# Nanobody variants against a Leptospira CHC2 zinc finger domain-containing protein

Target sequence: MSNPPRPTLEELKRTVDLASLVRSYGVELKNHGKNLVGRCPFHEDKTPSFVVTPTKNLWHCMGACQTGGSAIDFVMKKEGVRIREAI

Starting nanobody, numbered sequentially along the chain: QVQLVESGGGLVQPRGSLRLSCAASGFTSSIHVMSWYRQAPGKEREMVSTILTDGDITNYSDSVKGRFTISRDNAKNTVYLHMNSLKPEDTAVYYCNANLVYRRPWGQGTQVTVSS

Predicted structure:
Amino acid sequence: MSNPPRPTLEELKRTVDLASLVRSYGVELKNHGKNLVGRCPFHEDKTPSFVVTPTKNLWHCMGACQTGGSAIDFVMKKEGVRIREAI
Amino acid sequence: QVQLVESGGGLVQPRGSLRLSCAASGFTSSIHVMSWYRQAPGKEREMVSTILTDGDITNYSDSVKGRFTISRDNAKNTVYLHMNSLKPEDTAVYYCNANLVYRRPWGQGTQVTVSS
Repeated sequence: MSNPPRPTLEELKRTVDLASLVRSYGVELKNHGKNLVGRCPFHEDKTPSFVVTPTKNLWHCMGACQTGGSAIDFVMKKEGVRIREAI
Repeated sequence: QVQLVESGGGLVQPRGSLRLSCAASGFTSSIHVMSWYRQAPGKEREMVSTILTDGDITNYSDSVKGRFTISRDNAKNTVYLHMNSLKPEDTAVYYCNANLVYRRPWGQGTQVTVSS
């Protein structure tokens, strides 16, 4: 029983810099104008399609996933993918 | 609330062109991304193209890349799909979609039919 702690839902709701959170999960993000772009962590992404919009603190996959959300949505989706892969 | 209204569909010959429009109204400042999807009879709805409202970032499905162009007129809160080199397999109902984090409103759709 040595799993690292996760952020709580309450911590995510307060204020989270989404770009920093996304990078902490190993996602490389590069500047593109007012946005940050990288390879989507939720599908096999040949070209960068994952966008973080800092002024809205939102993310969206412009590729196969076609989903997005807040920091909460990102963590919930990322943790679900990790659990599935461990099985 | 956000409402989406598509227009510009119709019957066109192969290798022809059409421009679809999706006019957004209501609380449009909450829209992060706008997209075009299509659904042909007996097929699942598929993404065609998507555009970020706060920048010039776009994406396209492989089946339309190089033939379709998505664009946005922020002053009119309108997104366009410029369709060139149309093929019979492009025949579908085309739907506009907006992503507002908690809601993903859809338009009613506009029919595009490509026939000889």

All structures and binding effects here are model predictions, and experiments might show otherwise.

## 1. His32→Asn/Val101→Gly/Arg103→Ser

In the starting design, the first reference, binder His32 in CDR1 hydrogen-bonds to target Thr53 and rests against target Lys56, Leu58 and Trp59. In CDR3, Val101 meets target Leu58, while Arg103 has no lasting partner.

After these swaps, the binder is predicted to hold the target more loosely than the reference does. Asn32 keeps the hydrogen bond but packs only against target Leu58, and Gly101 merely grazes the surface. Two smaller side chains probably leave this patch underfilled.

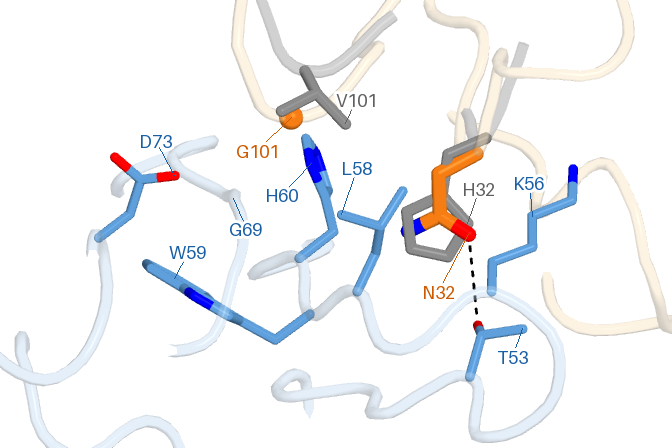
His32→Asn and Val101→Gly near target Thr53, Lys56, Leu58 and Trp59, with old side chains gray, new ones orange and target residues blue. Each close-up shows one of several predicted models, with close polar atoms joined by dashes; the text counts only contacts that most of the models share.

## 2. Leu52→Ile/Ile57→Asn/Arg104→Ile

Binder Leu52 and Ile57 in CDR2 lie against target Asn35 and Val51, with Ile57 also reaching target His32 and Met62. Arg104 in CDR3 hydrogen-bonds to the target Gln66 backbone.

Swapping in this trio is expected to leave a much weaker binder. Ile52 contacts target Val51 and Met62, Asn57 hydrogen-bonds to target His32 and Asn35, and Ile104 loses touch. The new polar bonds apparently cannot repay the lost nonpolar packing and backbone bond.

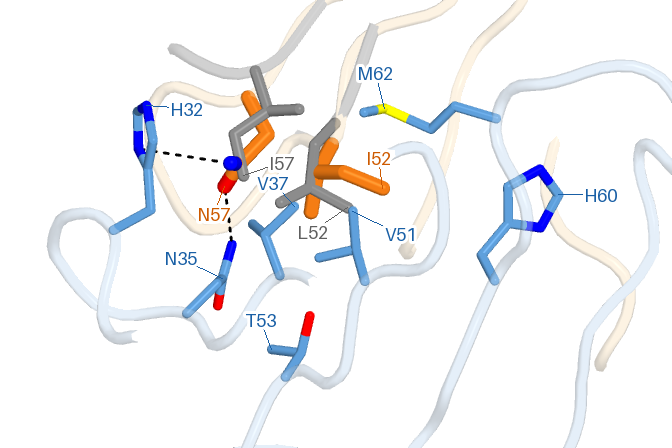
Ile57→Asn and Leu52→Ile beside target His32, Asn35, Val51 and Met62.

## 3. Asp54→Asn/Gly55→Asp/Val101→Ile

Binder Asp54 in CDR2 forms a salt bridge with target Lys56 and a backbone hydrogen bond to target Asn35, which Gly55 brushes. Val101 sits against target Leu58.

Set against the reference, this variant shows inferior predicted binding. Asn54 loses both interactions, although Asp55 bonds to target Asn35 and the Lys34 backbone, and Ile101 adds target Gly69. Moving the negative charge along by one residue seems a poor substitute for the original arrangement.

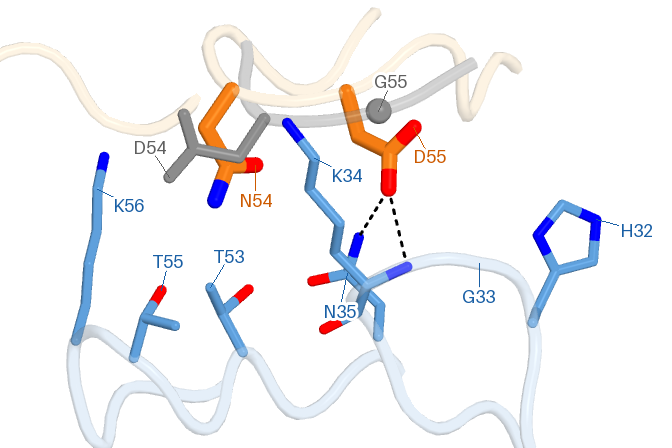
Asp54→Asn and Gly55→Asp near target Lys34, Asn35 and Lys56.

## 4. Ser29→Thr/Asn99→Ser

Binder Ser29 in CDR1 makes a backbone hydrogen bond to target Lys56, and Asn99 in CDR3 leans on target His60.

The prediction classes this mutant as affinity-neutral, and the reference stays. Thr29 disengages and Ser99 hardly reaches target His60. Binder Asp54 loses its salt bridge, but binder Ile31 and Thr53 now bond to target Lys56, which may compensate.

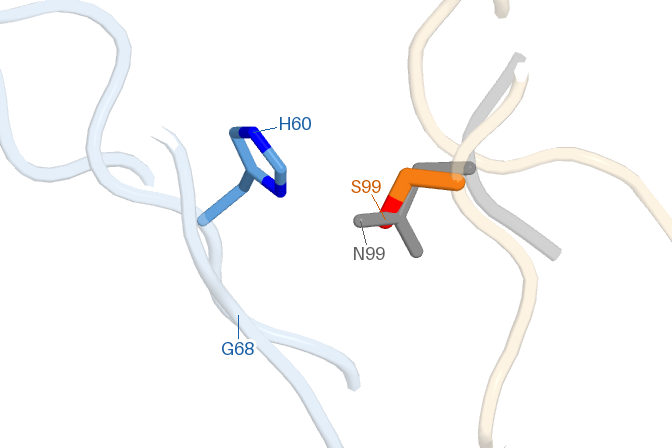
Asn99→Ser beside target His60 and Gly68.

## 5. Thr53→Leu/Asn59→Val

Both swaps fall in CDR2. Binder Thr53 has no regular partner, while Asn59 lies against target Met62 and hydrogen-bonds to its backbone.

With these swaps, the binder is predicted to grip the target more tightly, and it becomes the reference. Leu53 stays off the interface, Val59 keeps the Met62 packing without the bond, and binder Thr50 gains a bond to target Gln66. A nonpolar neighbor plausibly suits the methionine, though neither swap is tested alone.

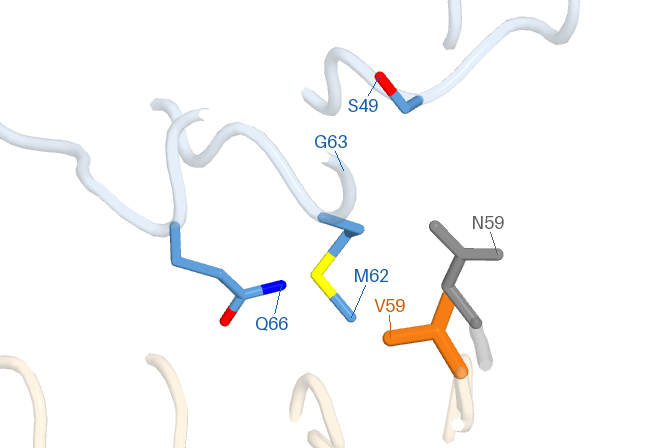
Asn59→Val near target Met62 and Gly63.

## 6. Leu52→Val/Ile57→Leu/Val59→Tyr

In the reference, binder Leu52 touches target Val51 and Met62, Ile57 covers target His32, Asn35 and Val51, and Val59 meets target Met62.

Swapping in these residues is expected to give a stronger binder, and all three carry forward. Val52 retains target Met62, Leu57 adds it to its contacts, and Tyr59 spans target Met62 and Gly63. Framework Tyr37 also gains a hydrogen bond to target Gln66. Together, the reshaped side chains probably fit better around the methionine.

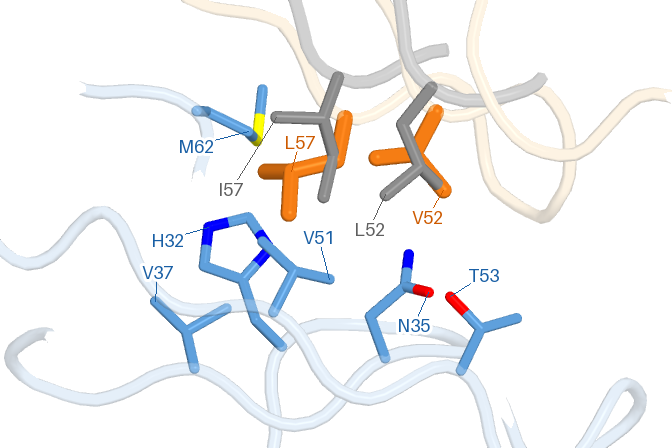
Ile57→Leu and Leu52→Val against target His32, Asn35, Val51 and Met62.

## 7. His32→Asp/Val52→Leu/Leu57→Met

Binder His32 nestles among target Thr53, Lys56, Leu58 and Trp59. Val52 and Leu57 share target Met62, and Leu57 also covers target His32, Asn35 and Val51.

Compared with the reference, this variant's modelled binding is far inferior. Asp32 pairs with target Lys56 and bonds to target His60, abandoning Leu58 and Trp59. Leu52 keeps target Met62, while Met57 trades target Asn35 for Val37. A new salt bridge seemingly cannot replace the ring's packing, though the CDR2 swaps may contribute.

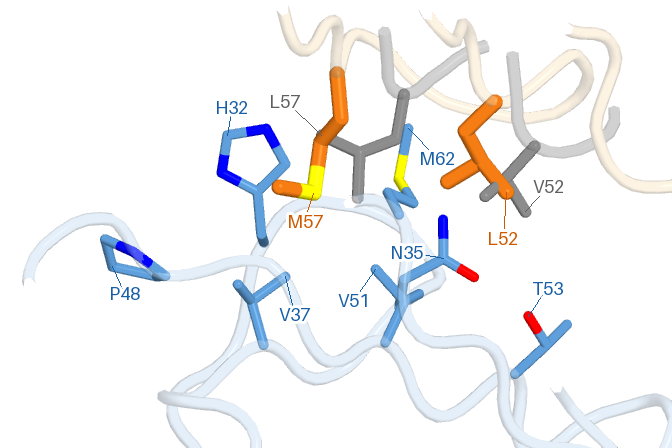
Leu57→Met and Val52→Leu near target Asn35, Val37, Val51 and Met62.

## 8. Leu57→Lys/Arg104→His

Binder Leu57 spans the target strands around Val51, and Arg104 reaches the target Gln66 backbone.

This mutant is predicted to be affinity-reducing. Lys57 retains only target His32, and His104 makes no lasting contact. Binder Asp54 also shifts its salt bridge from target Lys56 to Lys34. Lysine's charge probably suits the partly nonpolar patch poorly, and histidine may be too short to replace arginine.

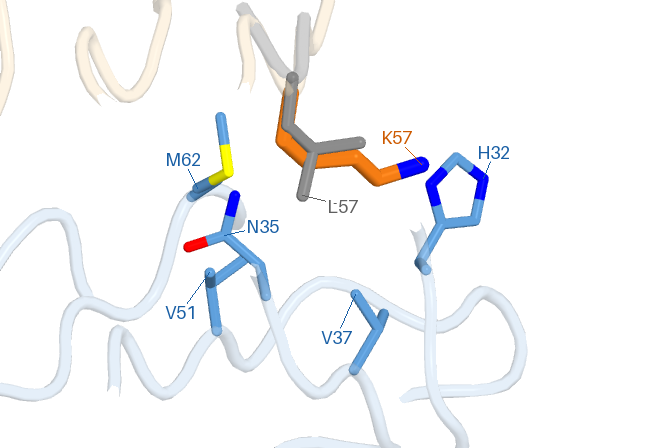
Leu57→Lys beside target His32, Asn35, Val51 and Met62.

## 9. Asn99→Gly/Tyr102→Met

In CDR3, binder Asn99 touches target His60, while Tyr102 rests against the helical target residue Asp73 and hydrogen-bonds to it.

After this pair of swaps, the binder's predicted hold is looser than the reference's. Neither new residue engages the target. Methionine has no hydroxyl to offer the aspartate, and since serine at 99 was tolerated earlier, the lost tyrosine is the likelier cause, although glycine could also loosen the loop.

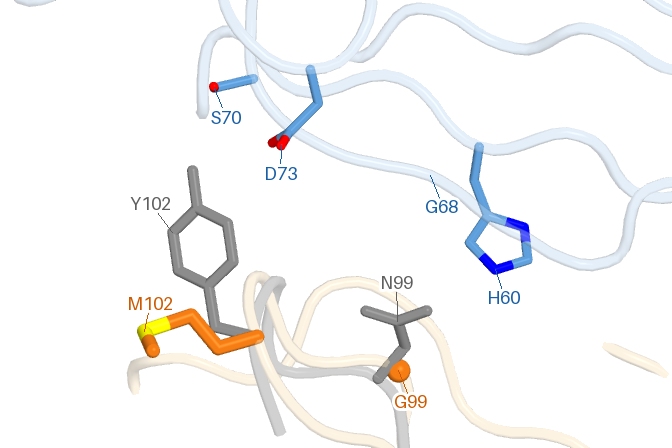
Tyr102→Met and Asn99→Gly near target His60 and Asp73.

## 10. Tyr59→Trp/Asn99→Met/Val101→Ile

Binder Tyr59 covers target Met62 and Gly63, Asn99 meets target His60, and Val101 meets target Leu58.

Swapping in these larger residues is expected to leave a weaker binder. Trp59 reaches target Pro48 and Ser49 as well as Met62, Met99 adds target Gly68, and Ile101 keeps target Leu58. However, binder Tyr102 loses its bond to target Asp73, and Leu57 leaves target Met62. The extra bulk may push useful neighbors out of place.

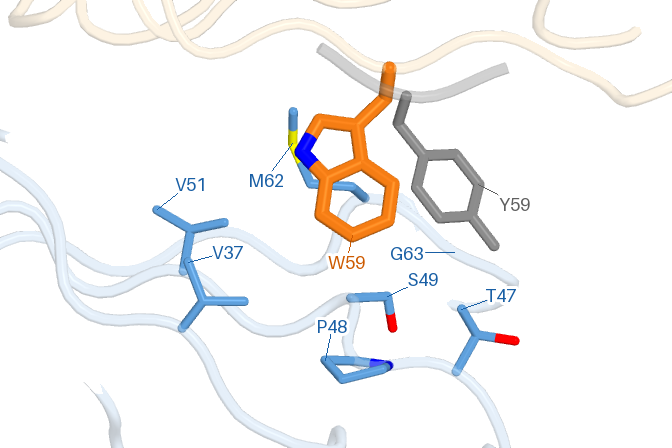
Tyr59→Trp near target Pro48, Ser49 and Met62.

## 11. Ser29→Asp/His32→Leu/Leu57→Ile

Binder Ser29 only brushes target Lys56, His32 bonds to target Thr53 and packs beside Trp59, and Leu57 covers the patch around target Val51.

Against the reference, this variant's computed binding is markedly inferior. Asp29 remains peripheral and Ile57 keeps the same partners, but Leu32 loses target Thr53 and Trp59. Binder Asp54 also leaves target Lys56 for Lys34. The histidine is the likeliest loss, since leucine offers neither a flat ring nor a hydrogen bond.

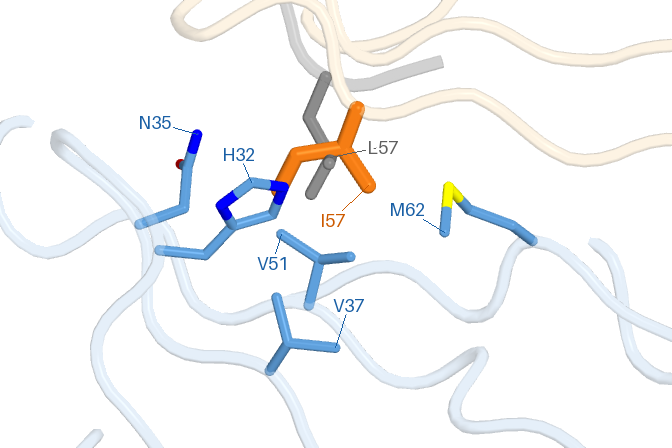
Leu57→Ile against target His32, Asn35, Val51 and Met62.

## 12. Thr50→Val/Asp54→Tyr/Thr58→Leu

In CDR2, binder Thr50 contacts target Met62 and Thr58 skims it. Asp54 bonds to target Asn35 and Thr55 and forms the salt bridge with target Lys56.

The prediction marks this mutant as strongly affinity-reducing. Val50 keeps target Met62, and Leu58 has no partner. Tyr54 lies along the target's Lys34 and Lys56 loops but forfeits the salt bridge and the Thr55 bond, while binder His32 loses much of its packing. The large neutral ring probably crowds a site suited to a small acid.

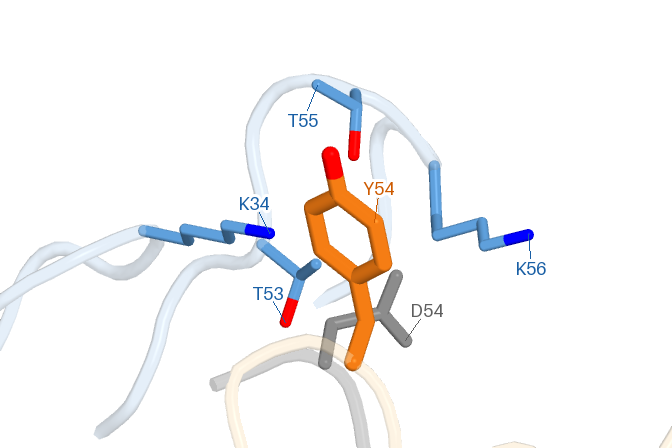
Asp54→Tyr among target Lys34, Thr53, Thr55 and Lys56.

## 13. Ser29→Asp/His32→Leu/Asp54→Ser

Binder His32 and Asp54 both engage target Thr53 and Lys56, with Ser29 at the fringe of that lysine.

After these swaps, the binder is predicted to hold on far more loosely. Its placement on the target is too uncertain to assign contacts. Removing two of the main partners of target Lys56 at once may leave this region unanchored.

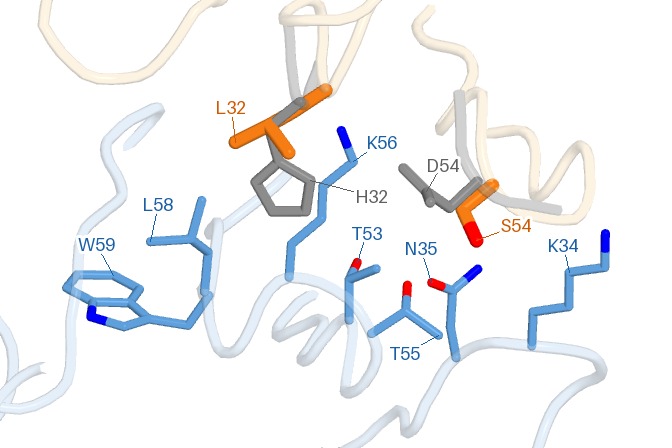
His32→Leu and Asp54→Ser near target Thr53, Lys56, Leu58 and Trp59.

## 14. Val52→Pro/Asp54→Asn

Binder Val52 rests on target Met62, and Asp54 ties CDR2 to target Asn35, Thr55 and Lys56.

Swapping in this pair is expected to make the binder much weaker. No reliable docking arrangement emerges, so contacts cannot explain the result. Asparagine removes the charge, and proline could distort the backbone leading into the turn.

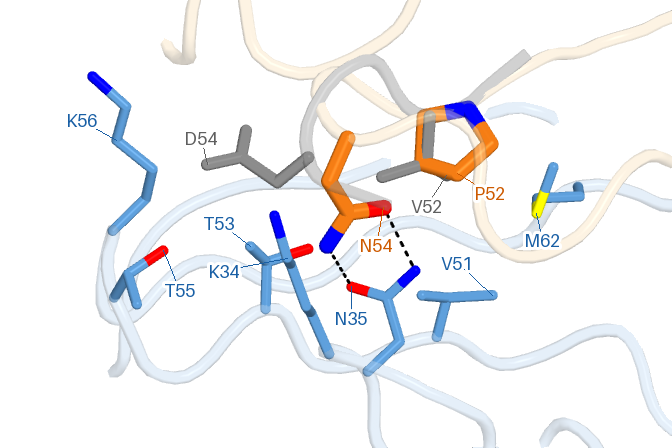
Asp54→Asn and Val52→Pro near target Asn35, Val51, Lys56 and Met62.

## 15. Val33→Ile/Gly55→Thr/Val101→Ile

Binder Val33 in CDR1 touches target His60, Gly55 skirts target Lys34 and Asn35, and Val101 meets target Leu58.

Set beside the reference, this variant has far inferior predicted binding. The complex is poorly defined, leaving the cause open. All three swaps add bulk, and a branched threonine may resist a turn geometry that glycine adopts easily.

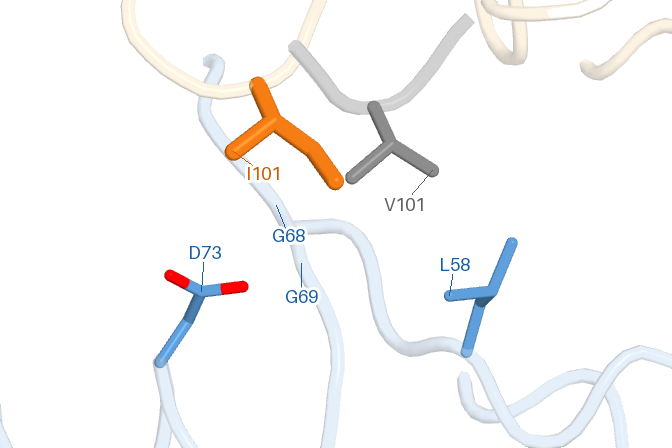
Val101→Ile near target Leu58, Gly69 and Asp73.

## 16. Gly55→Val/Tyr59→Glu/Tyr102→Phe

Binder Gly55 sits near target Lys34 and Asn35, Tyr59 covers target Met62 and Gly63, and Tyr102 bonds to target Asp73.

This mutant is computed to be sharply affinity-reducing, with no trustworthy pose to inspect. Each swap offers a possible reason: valine restricts the turn, glutamate puts charge beside the methionine, and phenylalanine lacks the hydroxyl for the aspartate.

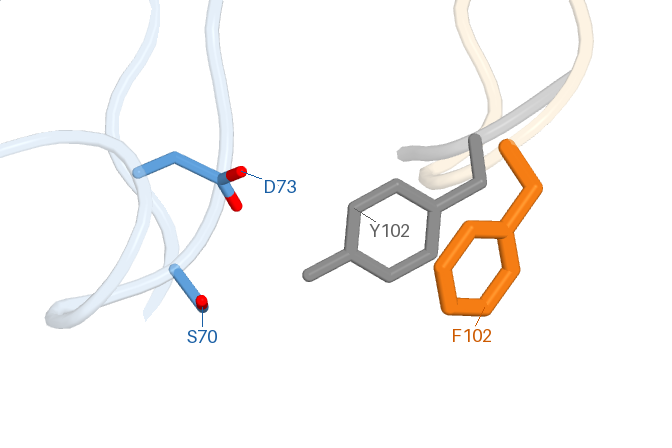
Tyr102→Phe near target Ser70 and Asp73, with the variant laid onto the earlier design's pose.

## 17. Thr58→Ser/Tyr102→Arg/Arg104→Leu

Binder Thr58 grazes target Met62, while Tyr102 and Arg104 attach CDR3 to target Asp73 and the Gln66 backbone, respectively.

With these swaps, the modelled grip is looser than the reference's. None of the new residues keeps a regular contact, and binder Val101 slips off target Leu58. Arg102 forms no salt bridge with the aspartate, suggesting that complementary charge alone cannot replace the tyrosine's fit.

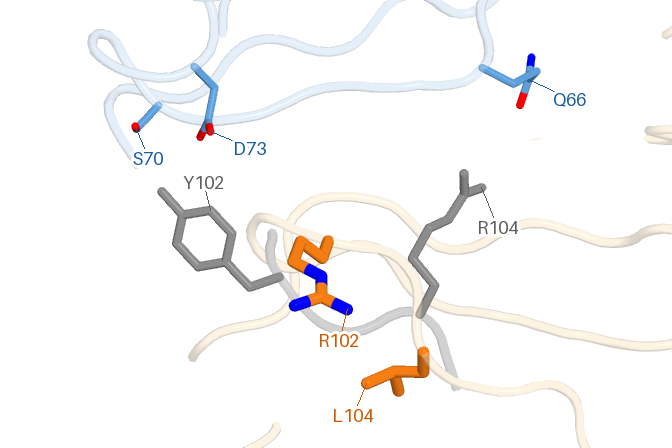
Tyr102→Arg and Arg104→Leu near target Gln66 and Asp73.

## 18. Thr50→Gln/Leu53→Thr/Val101→Pro

Binder Thr50 lies against target Met62, Leu53 has no partner, and Val101 touches target Leu58.

Swapping in this set is expected to yield a stronger binder, which becomes the reference. Gln50 keeps target Met62 and hydrogen-bonds to target Gln66, the restored Thr53 brushes target Lys56, and Pro101 keeps target Leu58. Binder Val33 picks up target Met62 as Leu57 releases it, and Tyr59 gains target Val51. Glutamine's reach and a stiffer CDR3 may both help, but their shares cannot be separated.

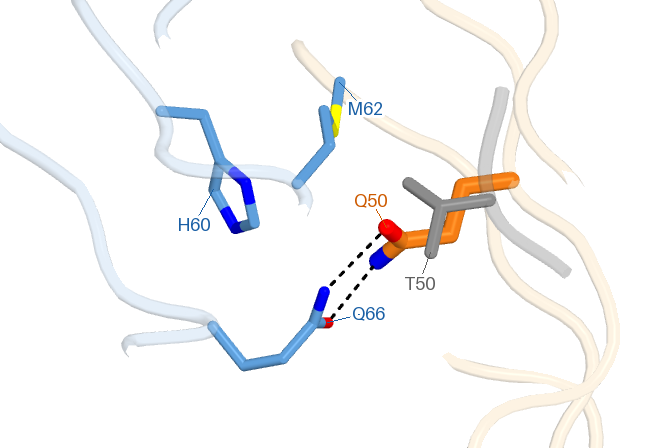
Thr50→Gln beside target His60, Met62 and Gln66.

## 19. Gln50→Thr/Val52→Leu/Tyr59→Asn

These swaps restore starting residues. Binder Gln50 engages target Met62 and Gln66, Val52 lightly touches the area around target Val51, and Tyr59 covers target Val51 and Met62.

Against the reference, this variant's predicted binding is far inferior. Thr50 keeps both partners and Leu52 meets target Val51, but Asn59 offers only a bond to the target Met62 backbone. Binder Val33 also loses that methionine. Reduced nonpolar cover, particularly from the tyrosine, is the likely cost.

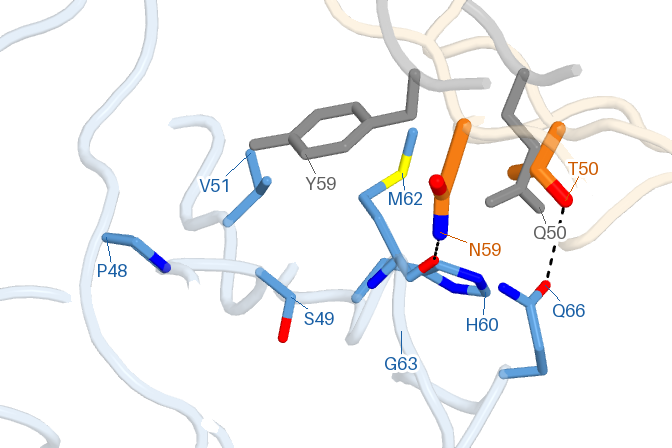
Tyr59→Asn and Gln50→Thr near target Val51, Met62 and Gln66.

## What the predictions favor

The best design overall is variant 18, which carries Thr50→Gln/Leu52→Val/Ile57→Leu/Asn59→Tyr/Val101→Pro. It is predicted to bind far better than the start, with a confidently modelled interface.

Final sequence: QVQLVESGGGLVQPRGSLRLSCAASGFTSSIHVMSWYRQAPGKEREMVSQIVTDGDLTYYSDSVKGRFTISRDNAKNTVYLHMNSLKPEDTAVYYCNANLPYRRPWGQGTQVTVSS

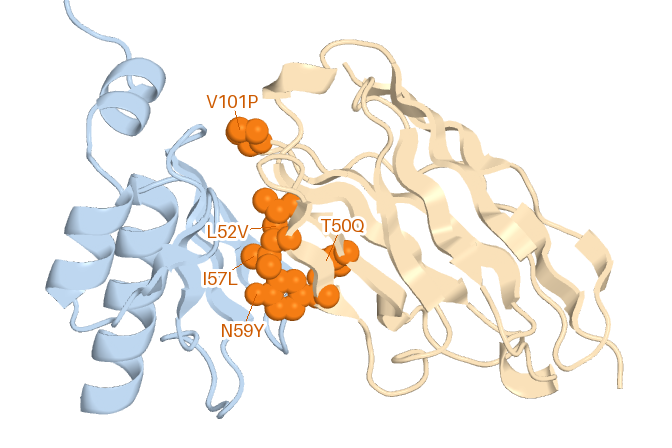
The whole final complex, with the target pale blue, the binder pale orange and side chains that differ from the start as orange spheres.

Around target Val51 and Met62, the predictions favor well-fitted nonpolar cover: binder Leu57 and Tyr59, with a compact Val52 and with Val33 bridging target His60 and Met62. At the edge, target Gln66 takes hydrogen bonds from binder Tyr37, Gln50 and Arg104.

Around target Lys56, they favor a hydrogen-bonding ring at binder position 32 and a small acid at 54, followed by glycine. In CDR3, they favor compact Pro101 against target Leu58, a small polar residue at 99 beside target His60, and Tyr102, which bonds to target Lys13 and Asp73 in the final model.

The predictions argue against charge at binder positions 57 and 59, extra bulk at 99 and 101, and replacing His32, Asp54, Gly55, Tyr102 or Arg104. Every variant combines swaps, so these preferences are inferences from recurring patterns. Across them, new contacts seldom improve predicted binding when they cost established packing.